Biochemist: The target is a peptidase S26 domain-containing protein from unclassified Candidatus Saccharibacteria. Its sequence, possibly a single domain, is: MKIYRVTGESMEPTYSPGAILLGSGWVSSRPGRVAVLDSRACTRRTQSATGRNHIKRIRRIDQHGVWVEGDNAESSIDSRHVGYIGLEHIEAVIVKKIA

The starting binder is a nanobody of 126 residues: QVQLQESGGGLVMTGGSLRLSCAVSGRTFSSIDVAWFRQAPGKEREFVSGMNESDGSPYSADSVKDRFTISRDKTKNTVYLQMNSLKPEDTAVYYCAAIEGTSDVVLIVEESYDYWGQGTQVTVSS

Computed backbone of the complex, before any changes:
Amino acid sequence: MKIYRVTGESMEPTYSPGAILLGSGWVSSRPGRVAVLDSRACTRRTQSATGRNHIKRIRRIDQHGVWVEGDNAESSIDSRHVGYIGLEHIEAVIVKKIA
Amino acid sequence: QVQLQESGGGLVMTGGSLRLSCAVSGRTFSSIDVAWFRQAPGKEREFVSGMNESDGSPYSADSVKDRFTISRDKTKNTVYLQMNSLKPEDTAVYYCAAIEGTSDVVLIVEESYDYWGQGTQVTVSS
């Protein structure tokens, strides 16, 4: 299990900045679930920063990969901008908000 | 660059209290997460308690959440860790650490933090 702190607004109103979330690498990726993606997932750059991740909702999974969107479209850079995300970029699925 | 300086460590008896301070200085960013970590002899550095600088929301490891309280004084750019009901297993070097930059979410592990203080020793005797 991994502990995450929400710092952005891309998942508002579901998760606001300051929220503390519990994520699992053992929970399967499915439409409707919220995933934490590594730092490269929603950018066209190969730059990576340890511990700086993206949080998005999975909308669909198919042969092209995972289509993800933030619940706050106005503040989210996601599949609507960069297309499908490879499954290897999924670090965890959010299980619960713990604070 | 962000600079961090811990103080307030020392020797205390079991059941006692200490307040650690972390002075934050240098270039100011709009969103900086500050956290306390600790490292006991022969163990890995572990998360203790953290706070978001922008909204002041605290969070703590389960092992300390009823005994340790993080807080801040924005006028002094200082983050505090109030440690009550101290036990010998709390003996460690305590570090403050900070993350700057933007992201959606941050994993709370040692590797995520860019800036570290030099540490302050806390020793809890029987």

Where does it sit?

Structural biologist: On the target's strand from K2 to V6, the loop carrying T7, G8 and S10, and the stretch from R52 to K56. The binder's CDR3 pairs backbone to backbone with that strand, while CDR1 and CDR2 reach target R5 and I20. Every structure and outcome here is computed, not measured. Numbering is sequential along each chain, with no antibody scheme.

Biochemist: Each step builds on the best design so far, the reference, and substitutions are always in the binder. Step 1 is N52D+S112T. In CDR2, N52 grazes target R5; in CDR3, S112 grazes target T50, G51 and R52. What is the predicted consequence?

Structural biologist: Decline. The variant has no reliable pose, and such light contacts don't explain the loss. The start remains the reference.

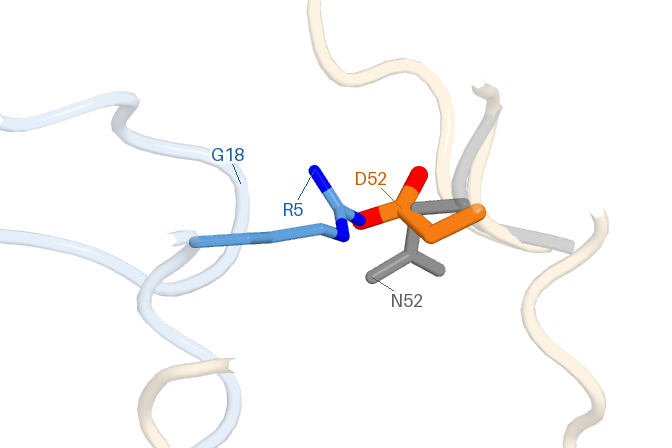
N52D near target R5 and G18, with the variant laid onto the earlier pose, the old side chain gray, the new orange and target residues blue. Dashes in these pictures mark polar contacts in a single prediction; only those that persist from model to model count as bonds in the text.

Biochemist: Step 2 is V105Y+D114G, in CDR3. V105 nestles among target Y4, R5, V6, V36 and N53 to I55; D114 forms a salt bridge with target R52. Beneficial, detrimental or neutral?

Structural biologist: Detrimental, as modelled, with no dependable pose. Tyrosine is probably too large for valine's niche, though glycine also removes a charge.

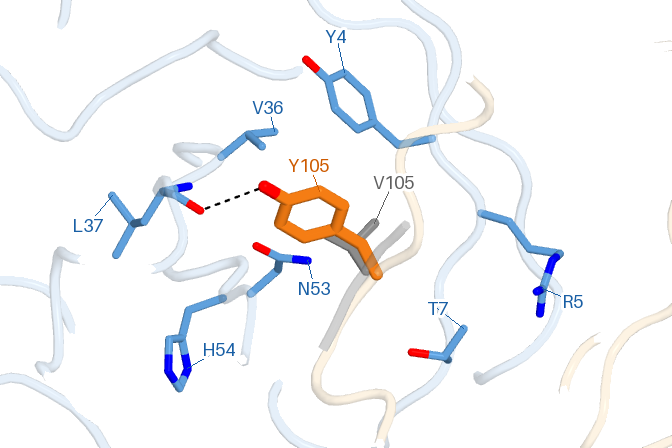
V105Y among target Y4, R5, V36, N53 and H54.

Biochemist: Step 3 is D33W+N52K+V105Y. D33, in CDR1, makes a salt bridge with target R5, which binder N52 brushes, and V105 fills its niche. How does binding compare?

Structural biologist: It is predicted to be far worse than the reference, and the pose is uncertain. Besides the likely crowding at 105, losing an acid and adding lysine near an arginine may be unfavorable.

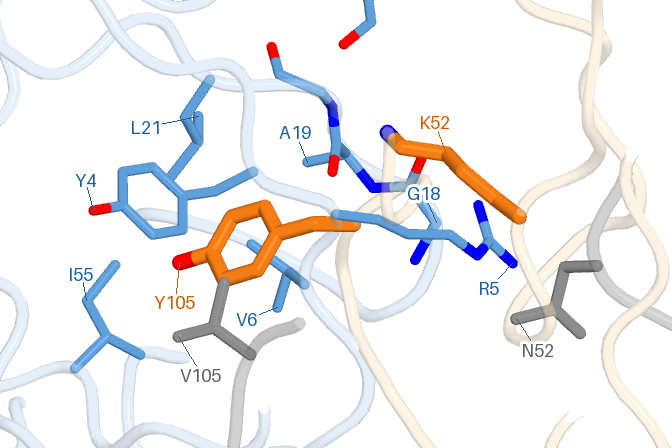
V105Y and N52K laid onto the earlier pose, with target Y4, R5, V6, I20 and I55.

Biochemist: Step 4 is D104H+V105W. Next to the enclosed valine, binder D104 hydrogen-bonds to target T7, G8, S10, N53 and I55 and pairs with target K56. A verdict on the prediction?

Structural biologist: Decline, a large one. No clear pose emerges. Two bulky rings plausibly disrupt both the polar network and the tight packing beside it.

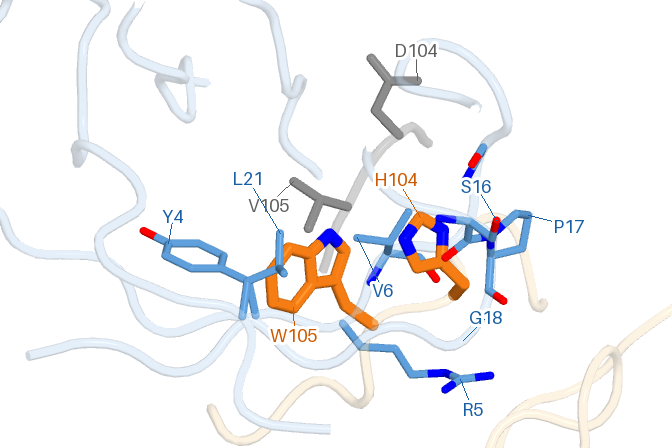
V105W and D104H laid onto the earlier pose, with target Y4, R5, V6 and G8.

Biochemist: Step 5 is S57A+V106T+L107E. S57, in CDR2, skims target R5 and G18. In CDR3, V106 pairs its backbone with target R5, while L107 lies against target K2 and Y4 and bonds to the G51 backbone. Which label?

Structural biologist: Beneficial in the prediction, so this becomes the reference. A57 has no lasting contact, and T106 keeps the backbone pairing. E107 still lies against target K2 and Y4, without the G51 bond. Its charge may suit that lysine despite nearby target E91, but no substitution is isolated.

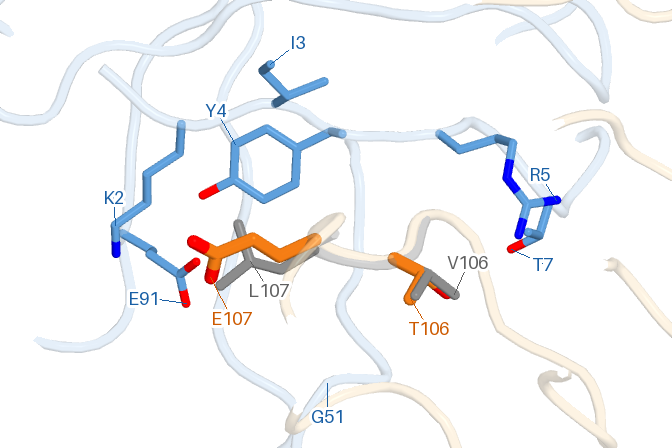
L107E and V106T with target K2, Y4, R5, G51 and E91.

Biochemist: Step 6 is N52I+E100T+D114N. Binder N52 brushes target R5; in CDR3, E100 has a backbone hydrogen bond to target R52, and D114 a salt bridge. How does it compare?

Structural biologist: It is expected to bind comparably, so the reference stays. I52 rests against target R5, P17 and G18, while T100 and N114 lose the links to target R52. The gain may offset the losses, or both may matter little.

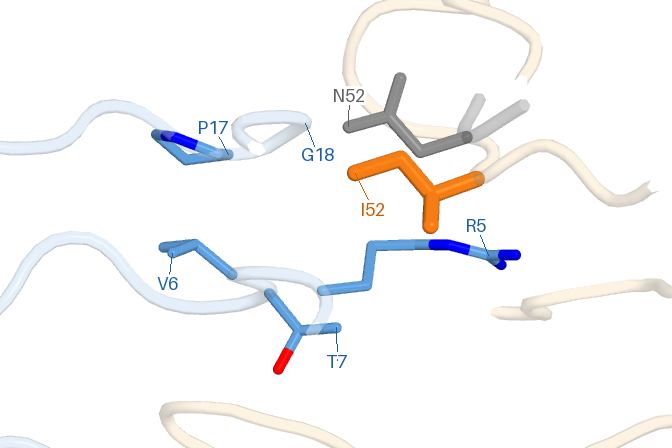
N52I beside target R5, P17 and G18.

Biochemist: Step 7 is S103G+E107V+D114N, all in CDR3. S103 hydrogen-bonds to target T7 and leans on target R52, D114's partner; E107 lies against target K2 and Y4. The modelled effect?

Structural biologist: Decline. V107 keeps the packing, but G103 makes only glancing contacts and N114 no steady ones. Binder E100 also loses target R52, and V105 loses target V36. The small losses may add up.

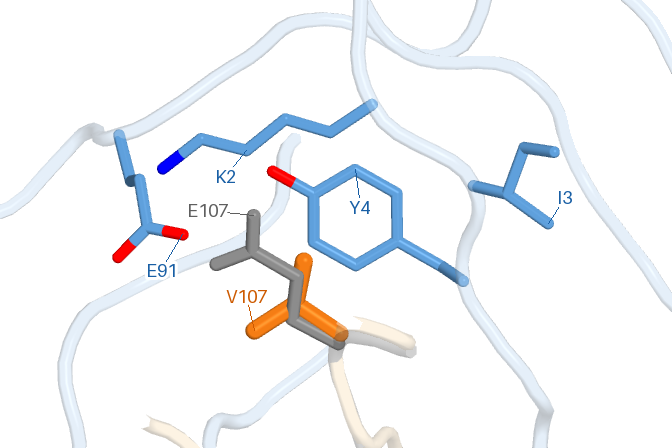
E107V with target K2, I3, Y4 and E91.

Biochemist: Step 8 is A57T+V109N, in CDR2 and CDR3. Neither old residue touches the target steadily. Your label?

Structural biologist: Detrimental, by prediction, with an unsettled pose. The contacts offer no explanation.

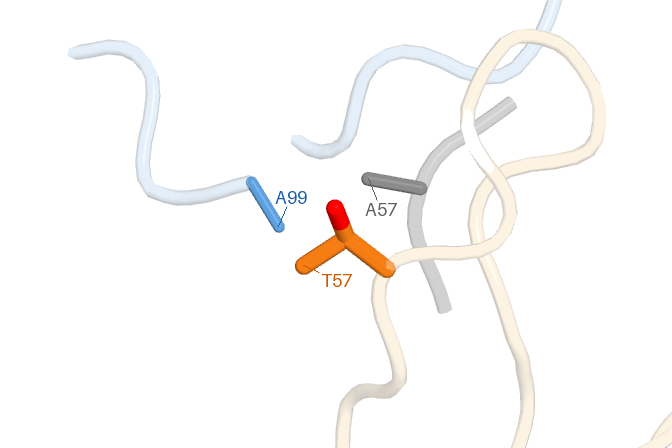
A57T near target A99.

Biochemist: Step 9 is S103I+Y113F+D114K. S103 contacts target T7 and R52, D114 pairs with that arginine, and its neighbor Y113 has no steady contact. How does this fare against the reference?

Structural biologist: Predicted binding is far worse, without a trustworthy pose. Lysine might repel target R52, and isoleucine might crowd the loop.

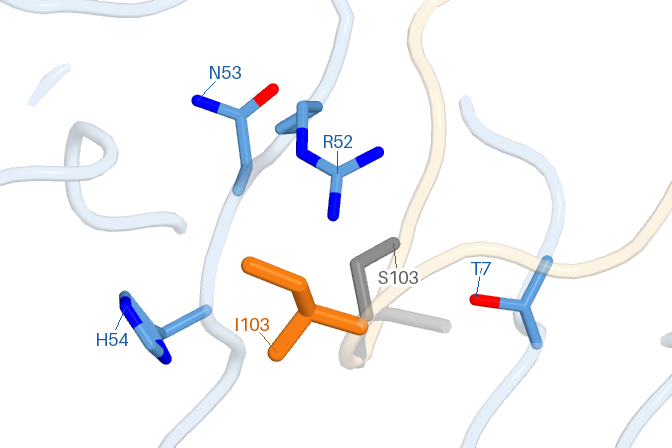
S103I with target T7, R52, N53 and H54.

Biochemist: Step 10 is Y59I+T106P. Y59, in CDR2, rests on target I20 and A99; T106 pairs with the backbone of target R5. One word?

Structural biologist: Decline, predicted to be large, and the binder cannot be placed reliably. Proline lacks the amide hydrogen used in strand pairing, a likely cause, though losing the aromatic ring may contribute.

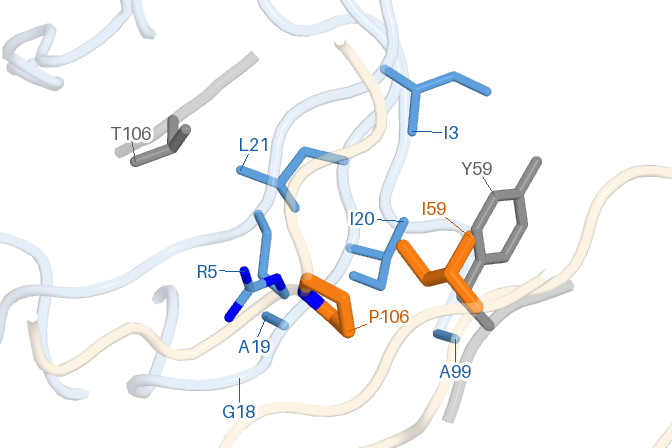
Y59I and T106P laid onto the earlier pose, with target I3, R5, I20 and A99.

Biochemist: Step 11 is D33S+Y59F+D104N. The aspartates form salt bridges with target R5 and K56 respectively, and Y59 meets target I20 and A99. Which label applies?

Structural biologist: Detrimental, as computed, again with no firm pose. No bulk is added, so I suspect the two lost charges, without excluding the tyrosine hydroxyl.

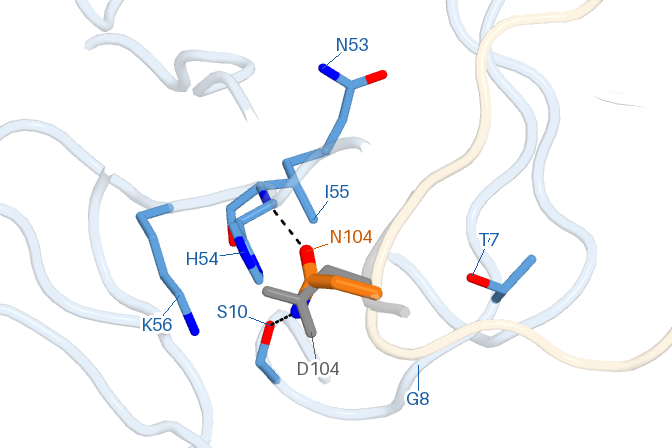
D104N with target T7, G8, S10, I55 and K56.

Biochemist: Step 12 is N52I+S103D. Binder N52 grazes target R5, while S103 engages target T7 and R52. How does binding compare?

Structural biologist: It is modelled as about equal, so the step 5 design remains the reference. I52 contacts target R5 and T7. D103 forms a salt bridge with target R45 and touches H54, and binder I99 settles against target R52. This looks like an even exchange of contacts.

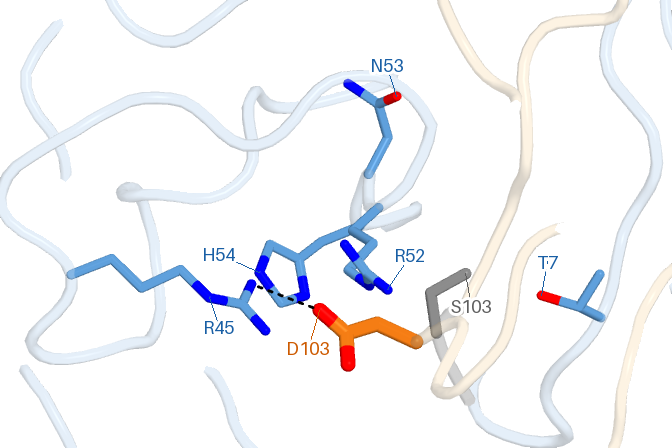
S103D with target T7, R45, R52 and H54.

Biochemist: Step 13 is I99D+S103G. I99, in CDR3, only brushes target R52; S103 leans on it and bonds to target T7. The predicted consequence?

Structural biologist: Improvement, and both substitutions carry forward. D99 forms a salt bridge with target R52, and G103 keeps a backbone bond to target T7. Binder E100 loses its bond to that arginine, and D104 loosens from target N53 and I55. The new charge pair probably outweighs those losses, although it isn't tested alone.

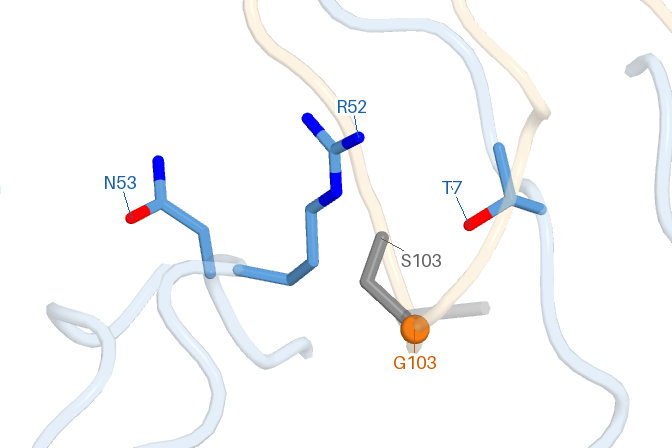
S103G with target T7, R52 and N53.

Biochemist: Step 14 is G101R+D104E, in CDR3. G101 skims target T7; D104 bonds to target T7, G8, S10 and I55, touches H54 and pairs with K56. Beneficial, detrimental or neutral?

Structural biologist: Beneficial, as modelled, giving a new reference. E104 retains that network and adds a hydrogen bond to target H54. R101 merely grazes target R5, and binder S54 gains a bond to the backbone of target P17. Glutamate may help by carrying the same charge farther, though the arginine could contribute.

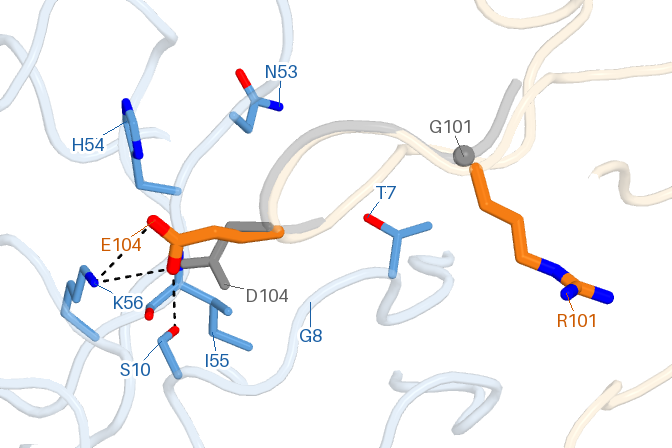
D104E and G101R with target T7, G8, S10, H54 and K56.

Biochemist: Step 15 is E53W+E110S. Binder E53, in CDR2, brushes target G18, and E110, in CDR3, has no lasting contact. How does it compare?

Structural biologist: It is predicted to bind better and becomes the reference. W53 still only brushes target G18, and S110 has no steady partner. Binder D99 gains packing against target R5, but the direct contacts don't explain the improvement.

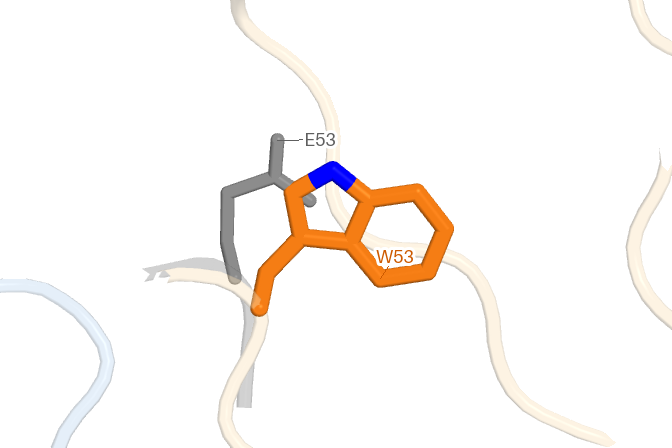
E53W, with no target residue close enough to be drawn.

Biochemist: Step 16 is V34I+N52V+T102R. V34, in CDR1, has no steady contact. Binder N52 now touches target G18 and A99, hydrogen-bonding to the latter's backbone. T102, in CDR3, bonds to target T7 and R52. One word?

Structural biologist: Decline, and a large one in the prediction. I34 makes no steady contact, V52 just grazes target R5, and R102 keeps the T7 bond but puts positive charge near target R52. Binder D99 and I108 lose packing on target R5 and I20 respectively. Lost hydrogen bonds and packing may together be responsible.

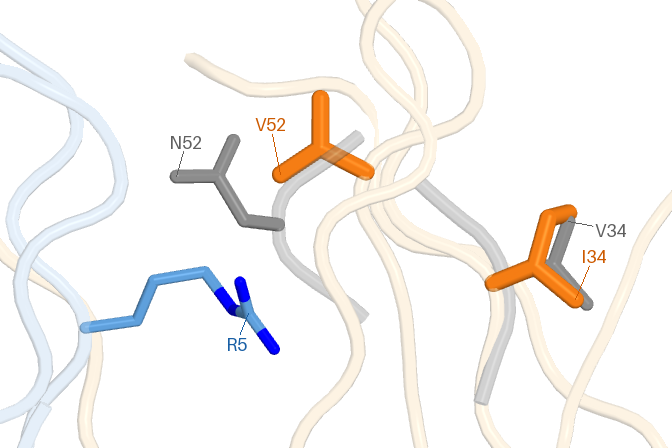
N52V and V34I with target R5, the old binder laid onto the new pose.

Biochemist: Step 17 is S31I+N52V+P58T. S31, in CDR1, lacks steady contact. In CDR2, N52 holds target G18 and A99, and P58 skims that alanine. Your label?

Structural biologist: Detrimental, as computed. I31 and T58 add no contacts. V52 meets target R5 and G18 but loses the A99 bond, a possible cost shared with step 16. Binder T102 also loses both its bonds, and R101 moves against target R52.

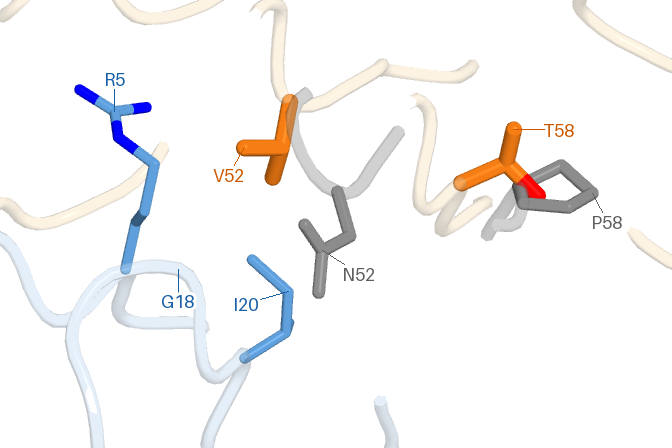
N52V and P58T with target R5, G18 and I20, the old binder laid onto the new pose.

Biochemist: Step 18 is D99Y+E107L. Binder D99 now bridges target R5 and R52, and E107 lies against target K2 and Y4. How does binding compare?

Structural biologist: It is predicted to be far worse. L107 keeps the packing, but Y99 only grazes target R5 and T7. Binder N52 and I108 lose packing on target A99 and I20 respectively. Removing an acid between two arginines is the likeliest cause, though the charge at 107 goes too.

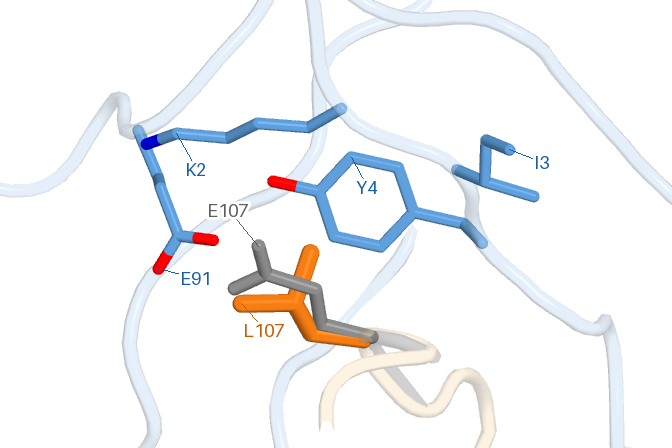
E107L with target K2, I3, Y4 and E91.

Biochemist: Step 19 is S31I+D55T+T102R. Binder S31 and CDR2's D55 have no steady contacts, while T102 bonds to target T7 and R52. The prediction?

Structural biologist: Improvement, so all three are kept. I31 and T55 find no steady partners, and R102 only skims target T7 and R52. V105 gains packing on target V6, and R101 on target R52 despite their like charges. Binder N52 loses packing on target G18 and A99, and D99 on target R5. These contacts don't readily explain the gain. T102R also appears in step 16, so its company evidently matters.

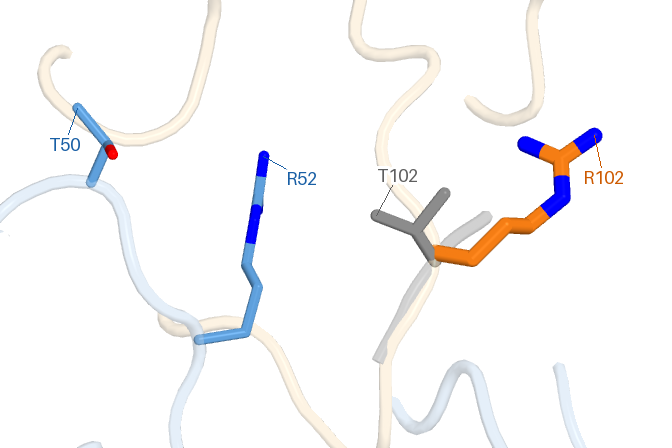
T102R near target T50 and R52.

Biochemist: Which design comes out best overall?

Structural biologist: The one from step 19, predicted to bind far better than the start, with a confidently modelled interface: QVQLQESGGGLVMTGGSLRLSCAVSGRTFSIIDVAWFRQAPGKEREFVSGMNWSTGAPYSADSVKDRFTISRDKTKNTVYLQMNSLKPEDTAVYYCAADERRGEVTEIVSESYDYWGQGTQVTVSS

It carries S31I+E53W+D55T+S57A+I99D+G101R+T102R+S103G+D104E+V106T+L107E+E110S.

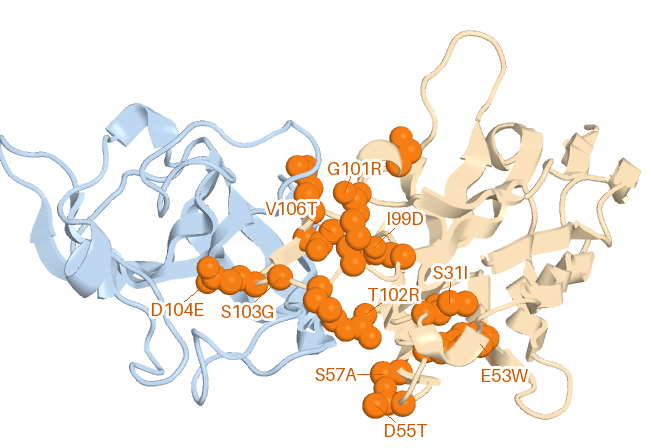
The final complex, with the target pale blue, the binder pale orange and side chains that differ from the start as orange spheres.

Biochemist: What does this target want from a binder?

Structural biologist: The predictions favor a CDR3 that pairs with the target's strand through binder positions 106 and 108, with compact valine at 105 and isoleucine at 108 supplying hydrophobic packing. They favor acids facing the target's basic residues: binder D33 at R5, D99 between R5 and R52, and E104 at K56, where it also hydrogen-bonds to S10 and H54. Glutamate at 107 near target K2 and tyrosine at 59 on target I20 look worth keeping, and glycine suffices at 103.

They disfavor large aromatics at 105, proline at 106, valine at binder position 52, and removing those acids. Since every step combines substitutions, each of these preferences is an inference.